# A nanobody against a bacterial 4Fe-4S protein, swap by swap

The surface this nanobody covered was mostly loop: a stretch of proline, valine, cysteine and threonine, beside a helix displaying a tyrosine, a glutamine and an alanine. It belonged to a bacterial 4Fe-4S ferredoxin-type domain-containing protein.

Target sequence: MDRSRRNFCLGAGAATIGAATVAAMPTAAAPGAAPLRRDGDPAHRWAMVVDVGKCVGCQACTVACIMENDVPENSFRTIVSTYEVTEQGKAGSYMLPRLCNHCEDPPCIPVCPTGATFQRRDGIVVVDNTVCVGCAYCVQACPYDARFINHETQTADKCTFCVHRVEAGLLPACVETCVGGARIFGDLNDPDSAVATLVREENPKVLKPEQGTQPRVFYLGLDPRFQGKVDGTPTLWRPSRETHTQAHAEKEHA

Starting nanobody: EVQLVESGGGLVQAGGSLRLSCAASGFVSGPYYIGWYRQAPGKQRVVVASIFDDGTTYYPDSVKGRFTISRDNAKNTVYLQMNSLKPEDTAVYYCAKVSLPSSGVKQHWGQGTQVTVSS

Predicted structure:
């Protein structure tokens, strides 16, 4: 994304404190820069339903998220994990789109020593990177591996449900780009929304329900064999040669 | 068995100073930090200072320059020095120890100590 945005130039105006009413504004008052605890309309409860059966593993959502949110190299707010499974001699692939679950009872919030991680009034969990000290405690506490330390800002980073898009009336980037329609986003407090209907009528599952986090990312078609077992490091799609090289290196250490 | 006991609260005139103490007993495994929090009536508990294992500190803008957190490892005590107190600093102040053992996040809270700043 081009860094020539007009907002970038307005930051210097805070130095002219004695000239105008605008000059008396706090230097931290840059529009939309830091999330506030009072942000969000409490009438909304944003959620996502992921239909695993419609996911083809193309990673378009991963790329769209990187582009929309300026996610740094080798870091991901969302990713599609690929699992190879064998049962009774039959092999297959399992595609699992993963992201922050924006939990109702998130472990990442009480662990945060600065209060940088908090839940908005609409339930979206956010990080104020102006007060985050980069301790990575929230990364350790998240059971979904949905957080990382952004090496460019040295602060915790995660999926925000693209709240900047949502508040502008747009869908999250990962939802908008999904050609298979595997990601459905909406307001659980709207009984006519697709997400509310799916949650009510299809009884979707959540990842690692034993953790008690009360996720607001729900899954349709989650294979019962993997419910509660989807963990570990996500694997990016790689050419088959790269996968072969990794297997060789692992056997060398055995 | 981690126990935290706050002391040093009380009534003070605006512009005055107080020093809060947090005596910690018991051990935790893994990384941890100790923080001071406050809760005014009808409001959520918010952090006002934190001190990490390495001695690094954090303060929100509302208290920065007025409050100082420090630690005396020999006494297992964390202090909050509060200067230039304002009526809006009136609250119950709590200390907490937050740790990340392999079994999950653990929080341990003290009972709280009242600080009242009269105008």
């Amino acid at each position: 994304m081009d860094r020539s945005r007009r907002n970038f130039c307005l930051g210097a105006g805070a130095a002219t404190i004695g000239a105008a009413t605008v000059a008396a504004m706090p230097t931290a008052a840059a529009p939309g820069a830091a999330p506030l605890r009072r942000d969000g309309d409490p009438a909304h409860r944003w959620a996502m339903v992921v239909d695993v059966g419609k996911c083809v593993g193309c990673q378009a959502c991963t790329v769209a998220c990187i582009m929309e949110n300026d996610v740094p190299e080798n870091s991901f707010r969302t990713i599609v994990s690929t699992y190879e499974v064998t049962e009774q001699g039959k092999a297959g692939s399992y595609m699992l789109p993963r992201l922050c679950n924006h939990c109702e009872d998130p472990p990442c919030i009480p662990v945060c020593p600065t209060g940088a991680t908090f839940q908005r009034r609409d339930g979206i969990v956010v990080v104020d990177n102006t007060v985050c000290v980069g301790c990575a405690y929230c990364v350790q506490a998240c059971p979904y591996d949905a957080r990382f330390i952004n090496h460019e800002t040295q602060t915790a980073d995660k999926c925000t449900f693209c709240v900047h898009r949502v508040e502008a009336g747009l869908l999250p980037a990962c939802v908008e780009t999904c050609v298979g329609g595997a990601r459905i986003f909406g307001d659980l407090n709207d009984p006519d929304s697709a997400v509310a209907t799916l949650v009510r009528e299809e009884n979707p599952k959540v990842l690692k329900p034993e953790q008690g986090t009360q996720p607001r990312v729900f899954y349709l078609g989650l294979d019962p064999r993997f419910q509660g077992k989807v963990d570990g490091t996500p694997t990016l799609w790689r050419p088959s040669r790269e996968t072969h090289t990794q297997a060789h290196a692992e056997k060398e250490h055995a | 068995e981690v126990q935290l006991v706050e002391s040093g609260g009380g009534l003070v005139q605006a512009g005055g100073s107080l020093r809060l103490s947090c005596a910690a007993s018991g051990f935790v495994s893994g990384p941890y930090y100790i923080g001071w929090y406050r809760q005014a009536p009808g409001k959520q508990r918010v952090v006002v200072a934190s001190i990490f294992d390495d001695g690094t500190t954090y303060y929100p803008d509302s208290v920065k320059g007025r409050f100082t957190i420090s630690r005396d490892n020999a006494k297992n005590t964390v202090y909050l020095q509060m200067n230039s107190l304002k009526p809006e600093d009136t609250a119950v102040y709590y200390c907490a120890k937050v740790s990340l053992p392999s079994s999950g996040v653990k929080q341990h809270w003290g009972q709280g100590t009242q600080v009242t700043v009269s105008s």

All structures and binding effects here were computed, not measured in a laboratory. Residues are numbered sequentially along each chain, not by an antibody scheme, and CDR1 to CDR3 are the nanobody's binding loops. Each candidate was made from the current lead, initially the starting nanobody, and compared with it.

## Tyrosine 33 to tryptophan, glutamine 107 to lysine

These swaps likely made a far poorer binder than the start. In the binder's CDR1, Tyr33 had hydrogen-bonded to the backbone of target Val111 and Cys112 and rested against Pro113 and Tyr137. In CDR3, Gln107 had touched target Pro110. The candidate could not be placed reliably, so crowding by tryptophan was only one possible cause.

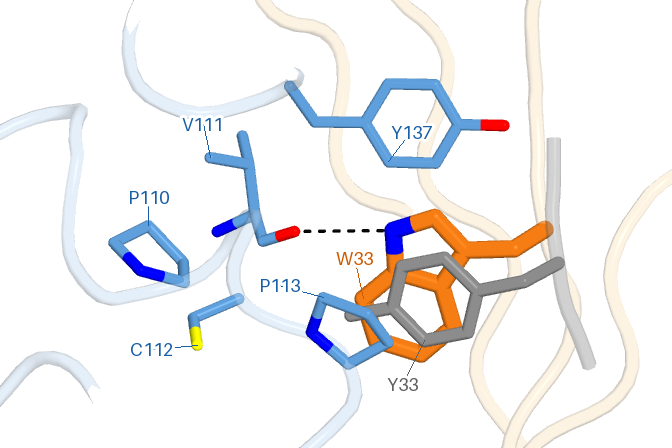
Tyrosine 33 to tryptophan, with the old side chain gray, the new one orange, and target residues including Val111, Cys112 and Tyr137 blue. The close-ups each come from a single predicted structure, whose polar contacts are dashed; some don't hold up in repeat predictions, and the text doesn't count them.

## Tyrosine 33 to methionine, tyrosine 58 to glutamine

Probably, Met33 and Gln58 left the nanobody binding less tightly. Methionine lacked the hydroxyl behind Tyr33's hydrogen bonds, and glutamine removed a CDR2 ring that had lain against target Thr114 and Val131. No dependable pose emerged to show which loss mattered.

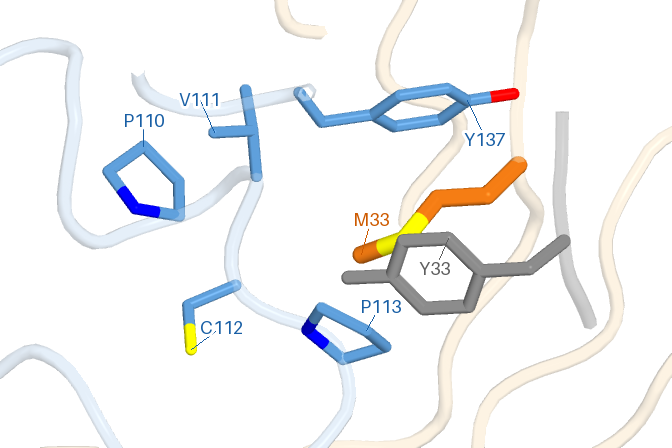
Tyrosine 33 to methionine, with target Val111, Cys112, Pro113 and Tyr137.

## Tyrosine 32 to histidine, tyrosine 33 to threonine

Together, His32 and Thr33 likely favored complex formation by a large margin, and this candidate became the current lead. The binder shifted. Its Thr33 kept contact with target Pro113 and hydrogen-bonded to target Tyr137 through both backbone and side chain. Binder His32 only grazed that tyrosine, losing its predecessor's backbone hydrogen bond.

Binder Val98 also reached target Tyr137, and binder Val105 met target Gln140, while the binder's Pro31 and Leu100 let go of target Tyr137 and Val111, respectively. The smaller side chains may have allowed a better seat against the helix.

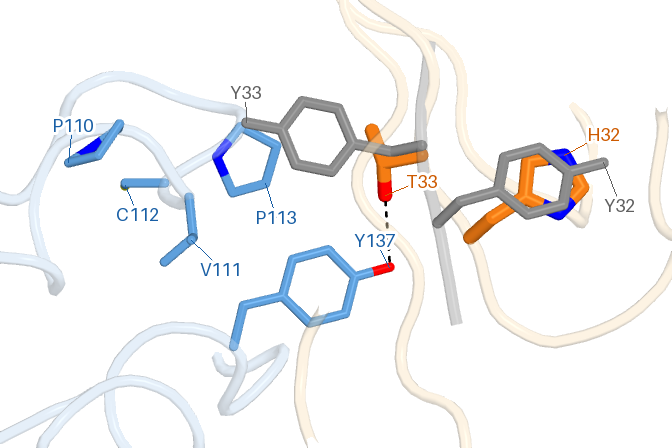
Tyrosine 33 to threonine and tyrosine 32 to histidine, with target Val111, Pro113 and Tyr137.

## Histidine 32 to tyrosine, leucine 100 to proline

The nanobody with Tyr32 and Pro100 was expected to bind far less avidly than the current lead. Its CDR3 Leu100 had leaned on target Tyr137 and Gln140, while its His32 had hardly touched Tyr137. Both swaps could have disturbed the fit around that ring, but there was no reliable pose to check.

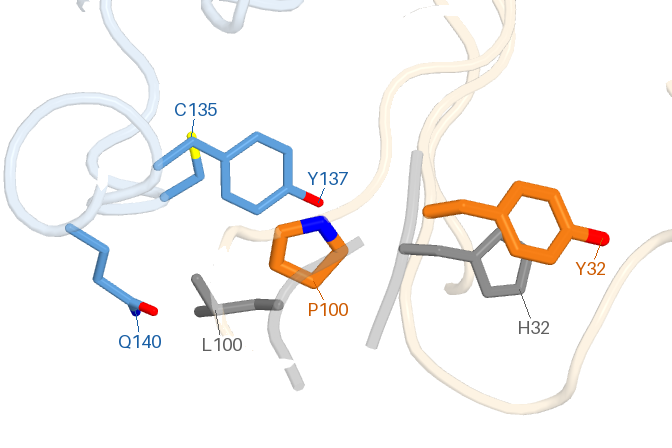
Leucine 100 to proline and histidine 32 to tyrosine, with target Cys135, Tyr137 and Gln140.

## Threonine 33 to leucine, valine 105 to asparagine

Leu33 and Asn105 likely gave a much poorer binder. Leucine could not supply threonine's side-chain hydrogen bond to target Tyr137. Asparagine put a polar amide where a CDR3 valine had nestled among target Val111, Gln140 and Ala141. Either might have hurt, though the candidate's placement was uncertain.

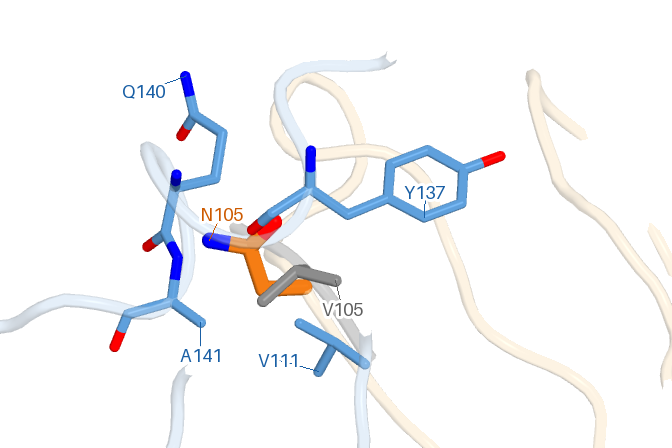
Valine 105 to asparagine, with target Val111, Gln140 and Ala141.

## Serine 50 to arginine, glycine 104 to serine

Arg50 and Ser104 probably left the nanobody binding far less tightly. Its small Ser50, in CDR2, had hydrogen-bonded to the backbone of target Pro113, whereas Gly104 in CDR3 had no lasting contact. No convincing complex emerged, perhaps because arginine was too long for serine's space.

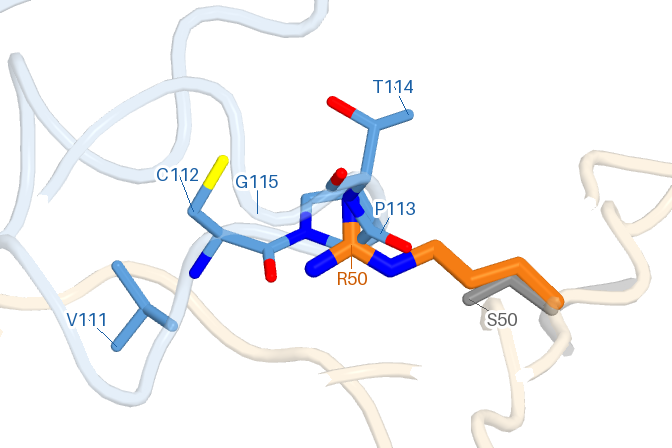
Serine 50 to arginine, with target Cys112, Pro113 and Thr114.

## Serine 50 to threonine, phenylalanine 52 to aspartate

This CDR2 pair likely disfavored complex formation strongly. Threonine kept a hydroxyl but added a branch, while aspartate put a charge where binder Phe52 had covered target Pro113 and Val133. A charge would plausibly suit that nonpolar patch badly, but the new contacts could not be established.

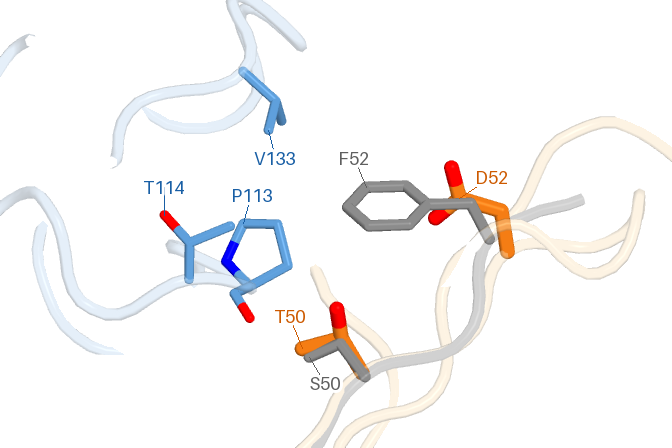
Phenylalanine 52 to aspartate and serine 50 to threonine, with target Pro113, Thr114 and Val133.

## Threonine 33 to methionine, valine 105 to isoleucine

With Met33 and Ile105, the nanobody was predicted to bind less avidly than the current lead. In a shifted pose, its Met33 merely brushed target Val111, giving up threonine's hydrogen bonds to target Tyr137. Binder Ile105 retained only target Ala141. A new hydrogen bond from framework Tyr37 to the backbone of target Pro110 apparently did not compensate.

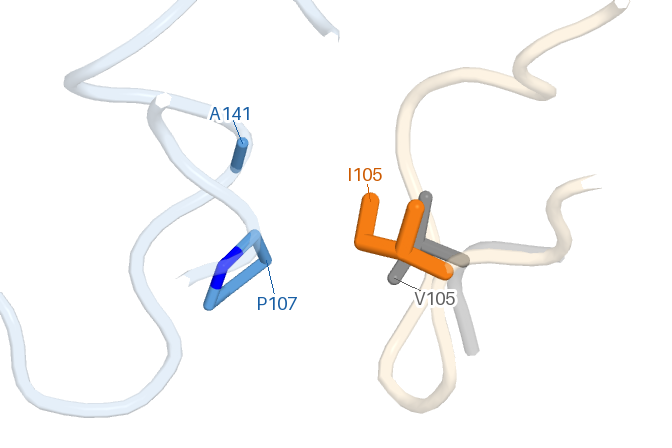
Valine 105 to isoleucine, with target Pro107 and Ala141.

## Phenylalanine 52 to methionine, glutamine 107 to tyrosine

Met52 and Tyr107 likely produced a far weaker binder. A flexible chain replaced the flat ring against target Pro113 and Val133, and a bulky ring replaced the glutamine beside target Pro110. Without a trustworthy pose, the cause stayed open.

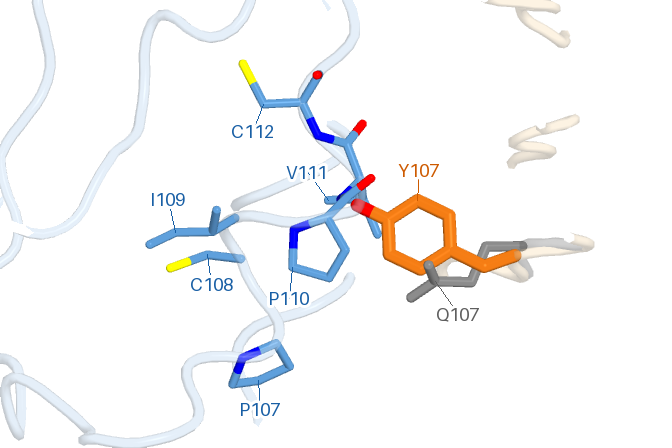
Glutamine 107 to tyrosine, with target Ile109, Pro110 and Val111.

## Threonine 33 to phenylalanine, leucine 100 to proline

Probably, Phe33 and Pro100 tightened binding, and both joined His32 in the current lead. Binder Phe33 traded threonine's hydrogen bonds for nonpolar contact spanning target Val111, Pro113 and Tyr137. Binder Pro100 held target Tyr137 but lost Gln140.

Elsewhere, binder Tyr37 hydrogen-bonded to the backbone of target Pro110, binder Gln107 reached target Val111, and binder Tyr58 left target Val131 to replace Phe52 against target Val133. Pro100 had fared badly alongside Tyr32 and Thr33, suggesting that its neighbors mattered.

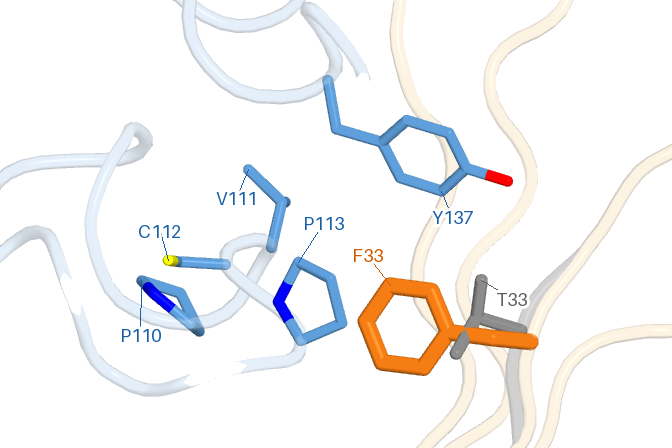
Threonine 33 to phenylalanine, with target Val111, Pro113 and Tyr137.

## Phenylalanine 33 to tyrosine, glutamine 107 to glutamate

Tyr33 and Glu107 likely made complex formation less favorable. The binder's restored hydroxyl again bonded to the backbone of target Val111 and Cys112, and its Pro31 and His32 engaged target Tyr137. However, the charged Glu107 scarcely reached target Pro110, binder Tyr37 lost its hydrogen bond there, and binder Tyr58 left target Val133. Those losses may have outweighed the gains.

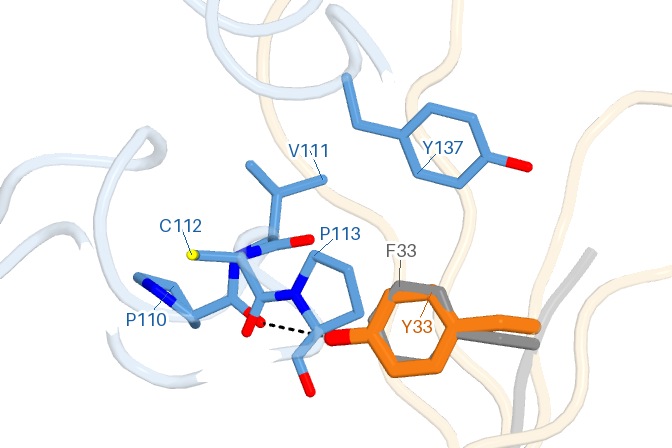
Phenylalanine 33 to tyrosine, with target Val111, Cys112 and Tyr137.

## Serine 50 to tyrosine, glycine 104 to tyrosine

The nanobody carrying both tyrosines was expected to bind much less avidly than the current lead. Its Ser50 had sat snugly against target Pro113, bonded to the backbone, while its Gly104 had no steady partner. The candidate found no clear pose. Crowding at position 50 was again plausible, as was the loss of glycine's flexibility.

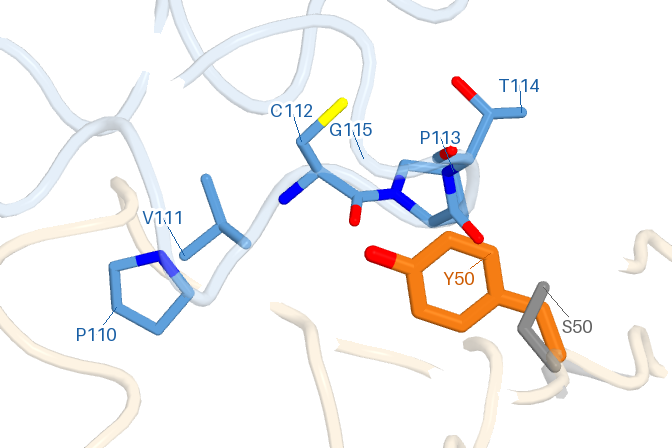
Serine 50 to tyrosine, with target Cys112, Pro113 and Thr114.

## Valine 105 to leucine, glutamine 107 to asparagine

Leu105 and Asn107 likely made a better binder, and both were carried into the current lead. Yet each touched the target less. Leucine gave up valine's contacts with target Val111, Gln140 and Ala141, and the shorter asparagine left target Pro110 and only skimmed Val111. Meanwhile, binder Pro101 settled onto target Tyr137, Gln140 and Ala141, so the benefit may have come indirectly, through a rearranged CDR3.

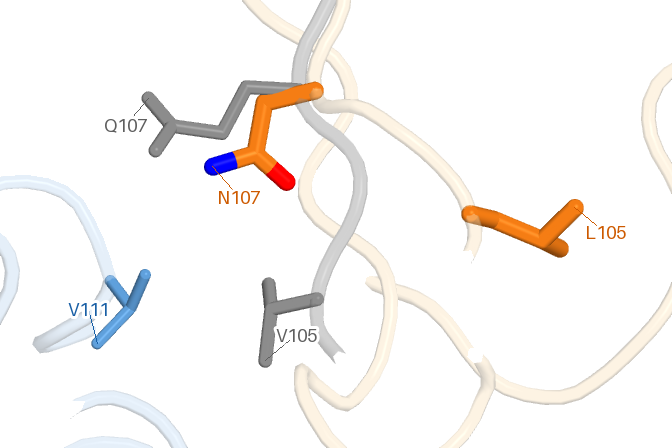
Valine 105 to leucine and glutamine 107 to asparagine, with target Val111.

## Histidine 32 to tyrosine, proline 100 to phenylalanine

Tyr32 and Phe100 probably loosened binding greatly. Binder Tyr32, like histidine, hardly met target Tyr137. Binder Phe100 covered target Tyr137 and Gln140, but neighboring Pro101 lost its hold on the helix. New contacts from binder Leu105 to target Val111 and binder Trp109 to target Pro110 seemingly could not make up for it.

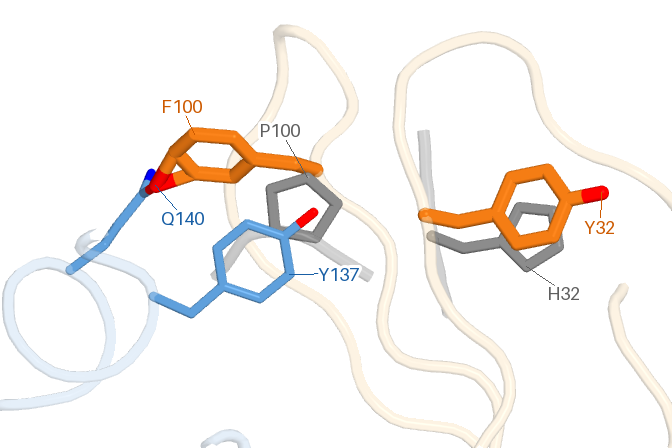
Proline 100 to phenylalanine and histidine 32 to tyrosine, with target Tyr137 and Gln140.

## The resulting design and what the target favored

The best design carried His32, Phe33, Pro100, Leu105 and Asn107, and was predicted to bind far better than the start, with a confidently modelled interface.

Final sequence: EVQLVESGGGLVQAGGSLRLSCAASGFVSGPHFIGWYRQAPGKQRVVVASIFDDGTTYYPDSVKGRFTISRDNAKNTVYLQMNSLKPEDTAVYYCAKVSPPSSGLKNHWGQGTQVTVSS

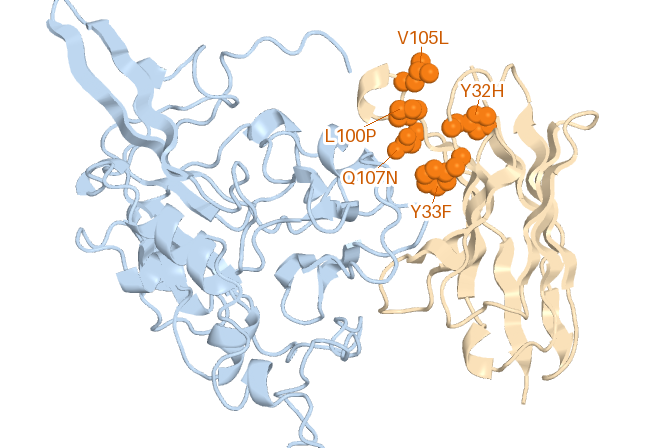
The final complex, with the target pale blue, the binder pale orange and the side chains that differ from the start as orange spheres.

Over the target loop, the predictions favored nonpolar cover with a few hydrogen bonds to exposed backbone. Binder Phe33 bridged target Val111, Pro113 and Tyr137, although a small, hydrogen-bonding threonine also served there. The binder's Val47, Phe52 and Tyr58 together covered target Pro113, Thr114 and Val133, while the hydroxyls of its Tyr37 and Ser50 reached the backbone of target Pro110 and Pro113. Farther out, framework Gln44 hydrogen-bonded to target Gln119, and framework Val46 touched target Arg37.

At the target helix, they favored compact CDR3 side chains: binder Val98, Pro100 and Pro101 around target Tyr137, and binder Ser102 hydrogen-bonding to target Gln140.

The predictions argued against bulk at binder position 50, losing the ring at 52, tryptophan, leucine or methionine at 33, restoring tyrosine at 32, and swaps that pulled Pro101 off the helix. Because every candidate carried paired swaps, each of these preferences remained an inference.